# A nanobody against a DUF1697 protein

A methionine at the start of a helix, flanked by a glutamate and a lysine, marks this site on a DUF1697 domain-containing protein from unclassified Verrucomicrobiota.

Target sequence: MSSVVFLRAVNVGGTNRCQPALIAKQLARFGVVNIGAVGTFVVREDVSESVLRAAFARKLPFKCEIMICPARDIIELTSKDPFSGEPSGPTITRFVSVAAKPFRARPRSEVSRTSNLKPQTSQLPPLPLSLPSEDDWLLKVIAIQGRFVLGVYRREMKAISYLGKIEKLLGVAATTRNWNTIQKVVKVLNEG

Starting nanobody (VHH): EVQLVESGGGLVQPGGSLRLSCAASGFTQMSDNMAWFRQAPGKEREFVAESRNRGYFIYGASVVGRFTMSRDDSKNTVYLQMNSLRAEDTAVYYCAAARWWNDDIPTPYWGQGTLVTVSS

Here is the predicted structure of the unmutated complex.
């Protein structure tokens, strides 16, 4: 099974600088294809998550979170339009935040009876969620599918402040890509 | 290569004023969406001001009425006039430019920052 790798917080400021294209070349034995500038990769060969994590970590000059998912999960994410009925157009950015592992569904029995057991999986608010408020939203979280958080934000610089709040709501680290990047990943997966 | 270079930071007394500049290069023309953010020690980066549509400006609640953003497209430069400065305005100030059209990720291009210290 092909995999998709997302590096967290790479080339987004003055720290954690690397050359993703060079990393892909250095990992050519796994059929690695670099997409973009911030550490998004298709891995064409069938390689275990543990081997991939070690290989990417060895090529990075710093520690970062490495999100690895099966290619089928990305293909499934794009098989329907997850943004149908949501705001769109030139003033809206569609995004996906990727966690290290899938979010668990809320059990049918109320987790609140044993609220100390798994607070991260029970911390998700009802969706859709509008920030800062429904009437004056800058960012909306519209869905969660497996390890993927789907949303839109208005192309206003103030909206950037709310991307960081997604990790706080989830209680886990995540890394964010524009939807266009996910579509490029699927194109590369389909070409192989 | 897109580069943003802030300047004009320094030490100033409470009630004083400073004017920050951010020179943009590597654009064919300066982005319609430019912004100022700041980060105080031990705090998260905070929105300060945004230029939209070249003539429309939005301010954070903590600075509205005291700070004024402007832009000069002929020089590819944005400015932040900071008046009535307070100790809580002490921070590194960052210039940012939208990259929504160049769109691997949803975050802007960032400058290196300029330090503003408000202290008696």

All structures and binding effects here come from computer modelling, not from measurement. Residues are numbered sequentially along each chain, without an antibody numbering scheme.

In the starting model, target Met157 lies among binder Ala35, Phe37, Phe47, Glu50, Trp100 and Pro108. The binder's CDR3 loop also reaches the target strand from Thr176 to Asn178 and the helix that follows it. Each mutant is made from the current lead and compared with it, beginning with this design.

## Around target Met157 and into CDR3

What does E50H+D103N do, removing an acid from CDR2 and another from CDR3?

Result: The mutant is predicted to bind worse and is set aside. His50 still rests against target Met157 but lacks the hydrogen bond that Glu50 makes to its backbone. Asn103 keeps a backbone bond to target Asn178 but loses its hold on Asn180, and binder Asp104 loses its bond to target Thr181. Either swap could be responsible.

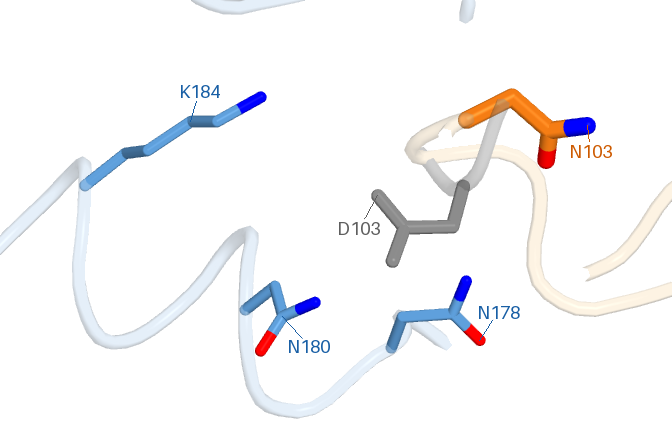
D103N, with the old side chain in gray, the new one in orange, and target Asn178, Asn180 and Lys184 in blue. Here and below, any dashes link polar atoms that lie close in one sampled model; the text follows the consensus of the predictions, so the two can differ.

What follows from T107S, which trims a methyl group from CDR3?

Result: Computed binding goes up, and this mutant becomes the current lead. Thr107 only grazes target Val12, while Ser107 has no lasting contact, and binder Pro106 loses a backbone hydrogen bond to target Tyr153. These contacts do not explain the gain.

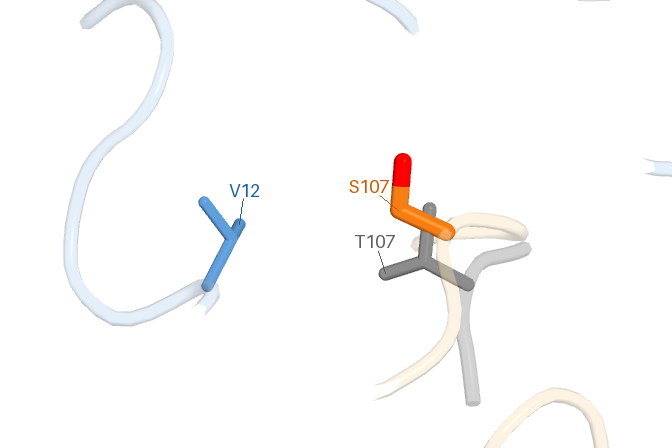
T107S beside target Val12.

How does D32Y+W100F fare, adding a ring to CDR1 and shrinking one in CDR3?

Result: It is expected to be a stronger binder, and both swaps are carried forward. Neither residue at position 32 steadily touches the target. Phe100 covers the same target residues as the tryptophan: Tyr153, Arg155, Glu156, Met157 and Ile160.

Nearby, binder Ala98 now meets target Met157, and the backbone of binder Trp101 bonds to target Arg155 and Asn178. Some contacts go, including that of binder Phe37 with Met157. The smaller ring may let the loop settle differently, but neither swap is tested alone.

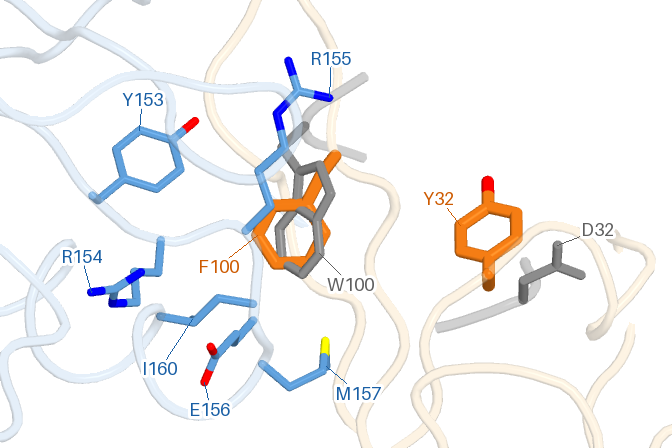
D32Y+W100F, with target Tyr153, Arg155, Glu156, Met157 and Ile160.

What happens with E50Y+A96L, which enlarges side chains in CDR2 and at the base of CDR3?

Result: The pair is predicted to be strongly deleterious and is dropped. In the current lead, Glu50 lies against target Met157 and bonds to its backbone, while Ala96 just brushes it. The mutant cannot be reliably placed on the target, so crowding and loss of the glutamate's bond are only plausible causes.

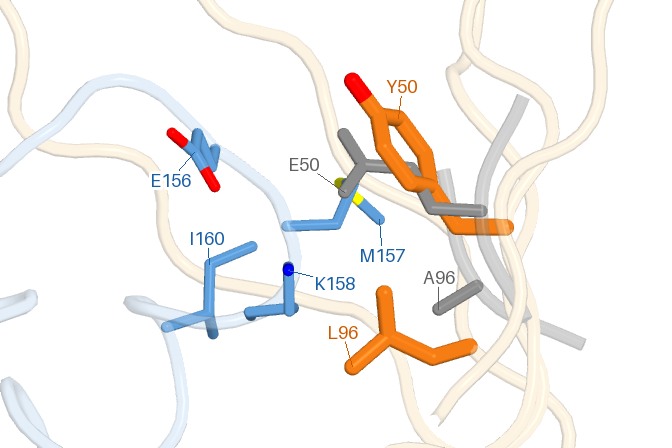
E50Y+A96L, with target Glu156, Met157, Lys158 and Ile160.

What is the effect of P108E, which puts an acid late in CDR3?

Result: Computed binding goes down sharply, so proline stays. Glu108 keeps the proline's contact with target Ile160 and even adds a backbone hydrogen bond to target Gly13. The contacts alone do not account for the drop. Proline may hold the loop in shape, and a charge may sit poorly against the nonpolar isoleucine.

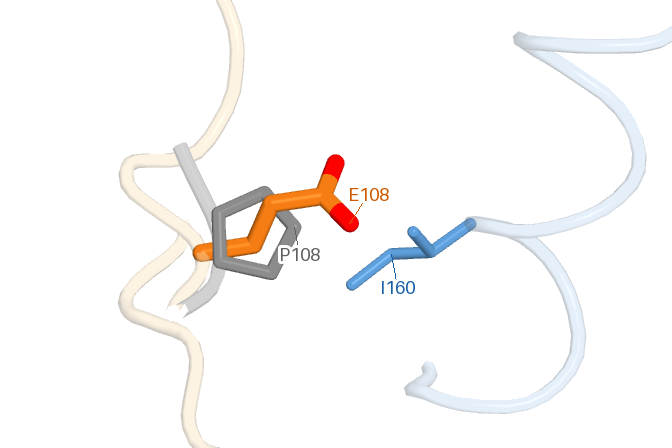
P108E beside target Ile160.

How does the site respond to N33F+A35F, a pair of aromatic swaps in CDR1?

Result: This mutant is expected to be a much weaker binder and is not kept. Binder Asn33 and Ala35 both touch target Met157 with small side chains. Phenylalanine often pairs well with methionine, but here the rings may take up the space it needs. The model finds no trustworthy arrangement of the complex in which to check this.

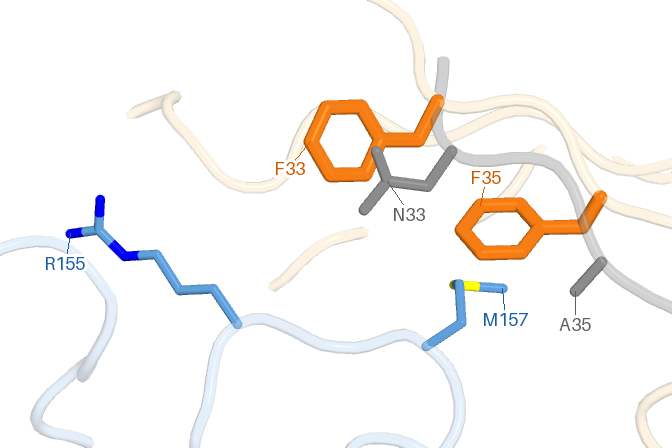
N33F+A35F, with target Arg155 and Met157.

## CDR3 along the target's strands

What does D104G+P108D do, removing one CDR3 aspartate and introducing another?

Result: It is predicted to bind far worse, and the current lead stands. Asp104 leans on target Val38 and bonds through its backbone to Asn178, whereas Gly104 only skims Thr176 and Asn178. Asp108 still meets target Ile160. Adding glycine and removing proline could both loosen the loop, and the acid at 108 echoes P108E.

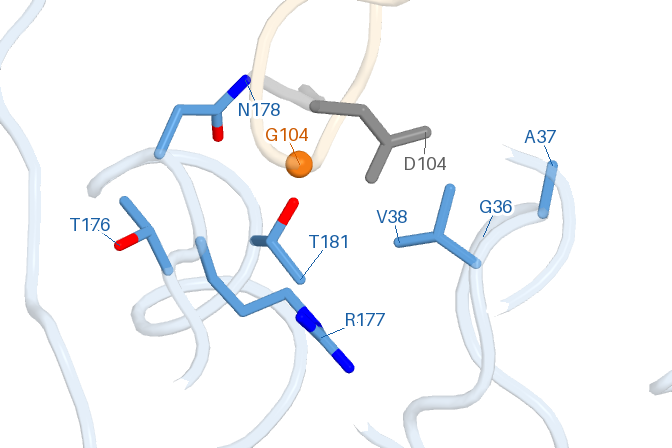
D104G, with target Val38, Thr176, Asn178 and their neighbors.

What comes of A98R+F100Q, which makes the early part of CDR3 more polar?

Result: Computed binding falls steeply, and neither swap is kept. Arg98 still touches target Met157, but Gln100 holds none of the patch that phenylalanine covers, including target Tyr153, Arg155 and Glu156. The binder shifts, and its Trp101 moves onto those residues while losing its backbone bond to Arg155. Loss of the ring is a likely cause, though the bulk of arginine may contribute.

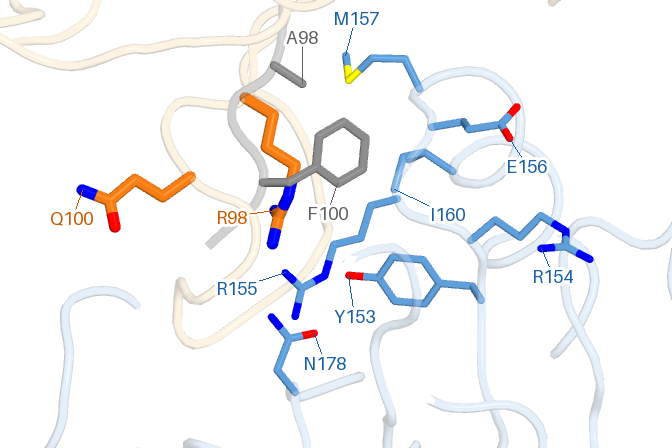
A98R+F100Q, with target Tyr153 through Met157, Ile160 and Asn178.

What about D103Q, which replaces a short CDR3 acid with a longer amide?

Result: The swap is predicted to be highly deleterious, so aspartate remains. In the current lead, Asp103 hydrogen-bonds to target Asn180, reaches Thr181 through its backbone and forms a salt bridge with Lys184. Gln103 trades all this for a backbone bond to target Asn178, and binder Trp101 and Asn102 lose their backbone bonds to the target. The short, charged side chain seems to anchor the loop, which fits the earlier loss of the Asn180 bond with D103N.

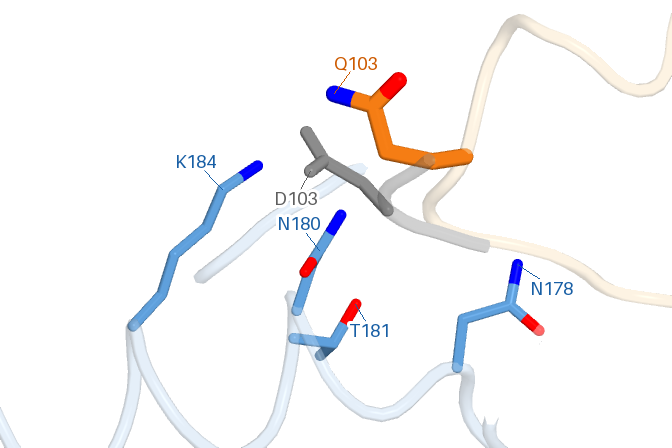
D103Q, with target Asn178, Asn180, Thr181 and Lys184.

How does I105R+Y109L fare in the latter half of CDR3?

Result: A far weaker binder is expected, and the mutant is discarded. Ile105 lies on target Thr176 and Arg177. Arg105 finds hydrogen bonds to the backbone of target Val10 and Asn11, but brings its positive charge close to Arg177. Leu109 hardly reaches target Gly13, where the tyrosine rests, and binder Trp101 and Asn102 again lose their backbone bonds. Repulsion and a disturbed loop may outweigh the new bonds.

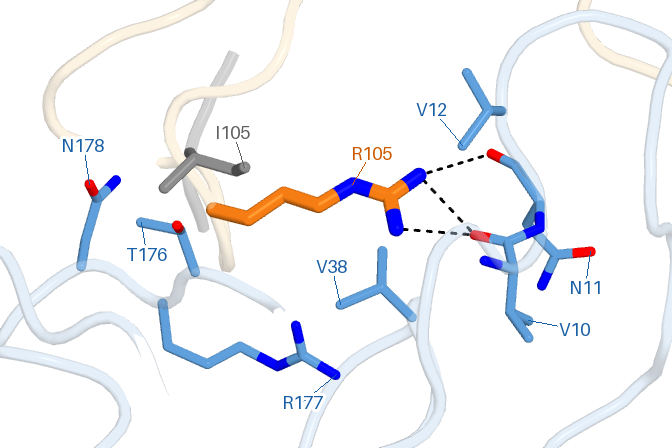
I105R, with target Val10, Asn11, Val38, Thr176 and Arg177.

What does W101G+I105P do, freeing the CDR3 backbone at one point and restraining it at another?

Result: The pair is predicted to be beneficial and becomes part of the current lead. Gly101 keeps the backbone bonds to target Arg155 and Asn178, so these do not require the tryptophan ring. Pro105 takes the isoleucine's place on target Thr176 and Arg177. Binder Asp103 gains a backbone-to-backbone bond with target Asn178, though it no longer nestles against Lys184. Together, the swaps may help the loop follow the strand.

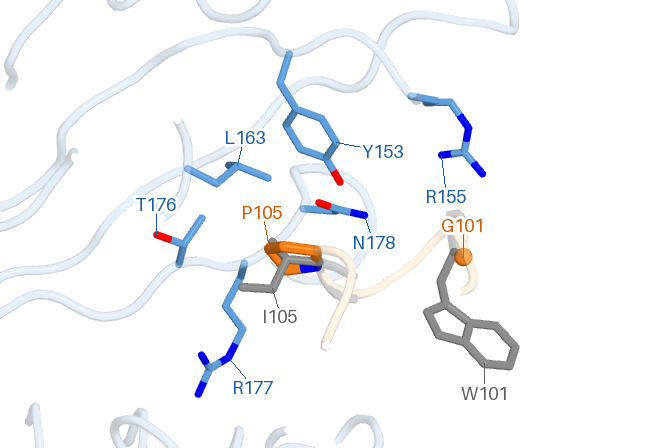
W101G+I105P, with target Tyr153, Arg155, Thr176, Arg177 and Asn178.

## From the middle of CDR3 to its flanks and CDR1

What follows from N102F+Y109P, in the middle and at the end of CDR3?

Result: Computed binding drops a long way, and the current lead is unchanged. The backbone of Asn102 bonds to target Asn178, which Phe102 merely grazes, and Pro109 gives up the tyrosine's contact with target Gly13. The binder moves, and its Phe100 and Gly101 lose their backbone bonds to the target. Either swap might pull the loop out of alignment.

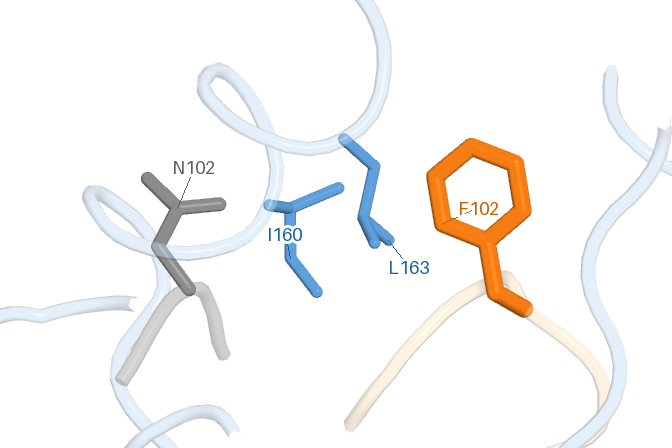
N102F, with the old binder laid onto the new pose, near target Ile160 and Leu163.

How does P108L+Y109F do, making the end of CDR3 more hydrophobic?

Result: It is predicted to bind worse and is left behind. Leu108 keeps target Ile160 and adds Met157, while Phe109 rests on target Gly13 as tyrosine does. The contacts offer no clear reason for the decline. Every mutant that replaces Pro108 has lower computed binding, which suggests that its rigidity matters, although the lost hydroxyl at 109 could also count here.

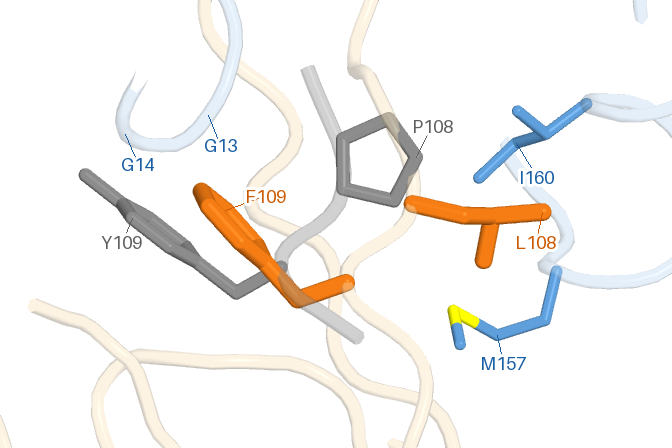
P108L+Y109F, with target Gly13, Gly14, Met157 and Ile160.

What is the effect of F100G+P106R, at CDR3 positions that both face target Tyr153?

Result: The mutant is expected to be a much weaker binder and is not adopted. In the current lead, Phe100 covers target Tyr153 and Arg155 through Met157, while Pro106 sits against target Tyr153, Ile160 and Leu163. No dependable model of the mutant complex emerges. Glycine presumably leaves a gap, and arginine would bring charge to a largely nonpolar patch.

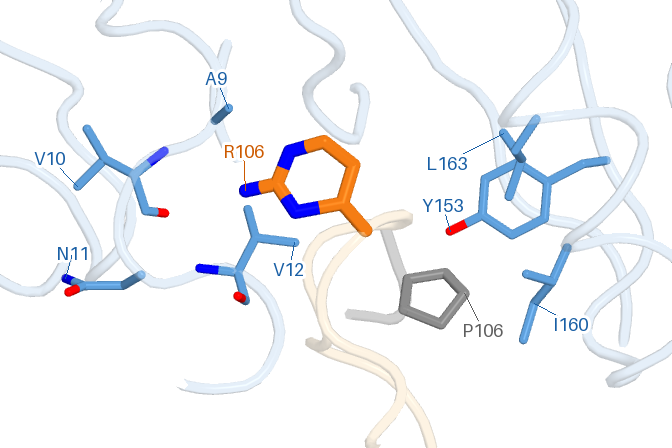
P106R, with the mutant laid onto the earlier design's pose, near target Val12, Tyr153, Ile160 and Leu163.

What happens when CDR3 takes F100K+D104G?

Result: These swaps are predicted to be strongly deleterious, and both are dropped. Lys100 finds no stable partner, even with target Glu156 in the patch that phenylalanine covers. Gly104 keeps its backbone bond to target Asn178 but loses Val38. Binder Arg52 loses its salt bridge to target Glu156, and binder Gly101 its backbone bonds. As with glutamine and glycine, the missing ring at 100 is a likely cause, though each of those swaps comes with another.

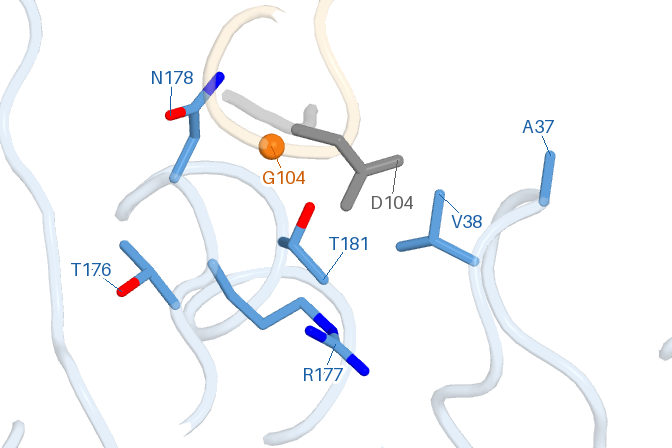
D104G, with target Ala37, Val38, Thr176 through Asn178, and Thr181.

What does N33D do, turning a CDR1 amide into an acid?

Result: It is predicted to be about neutral, and the current lead keeps asparagine. Asp33 touches target Met157 as Asn33 does, and binder Glu50 gains a hydrogen bond to the backbone of target Lys158. Set beside N33F+A35F, this hints that size matters more than charge here.

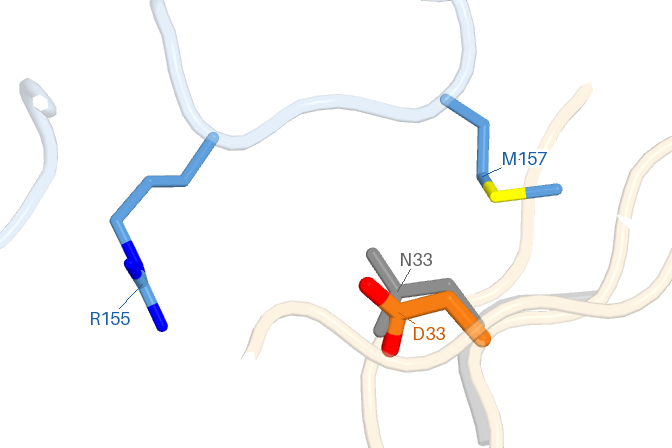
N33D, with target Arg155 and Met157.

## The whole interface

The best design carries D32Y+W100F+W101G+I105P+T107S. It is predicted to bind far better than the starting nanobody, and its interface is modelled with confidence.

Final sequence: EVQLVESGGGLVQPGGSLRLSCAASGFTQMSYNMAWFRQAPGKEREFVAESRNRGYFIYGASVVGRFTMSRDDSKNTVYLQMNSLRAEDTAVYYCAAARFGNDDPPSPYWGQGTLVTVSS

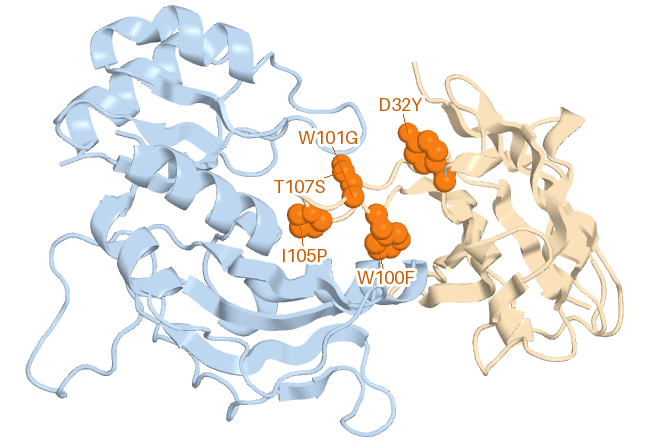
The final complex, with the target in pale blue, the binder in pale orange and the side chains that differ from the start as orange spheres.

The predictions favor a binder that surrounds target Met157 with small side chains at 33, 35 and 98, a glutamate at 50 to bond to its backbone, and an aromatic ring at 100, phenylalanine in the best design. Around this pocket, binder Arg52 pairs with target Glu156, and binder Glu44 with target Lys165 and Lys168, though no mutant varies either position.

In CDR3, they favor a backbone from 100 to 104 that can hydrogen-bond to target Arg155 and Asn178, with glycine sufficient at 101. Binder Asp103 supplies a short acid for target Asn180 and Lys184, and Asp104 lies against target Val38. Prolines at 105, 106 and 108 give compact, uncharged contact with target Thr176, Arg177, Tyr153 and Ile160. Serine is preferred to threonine at 107, and in the final model it bonds to the backbone of target Gly13, where binder Tyr109 also rests.

The clearest swaps to avoid, each predicted to be deleterious alone, are D103Q and P108E. Paired swaps also argue against bulk around target Met157, loss of the ring at 100, glycine at 104, and arginine at 105 or 106.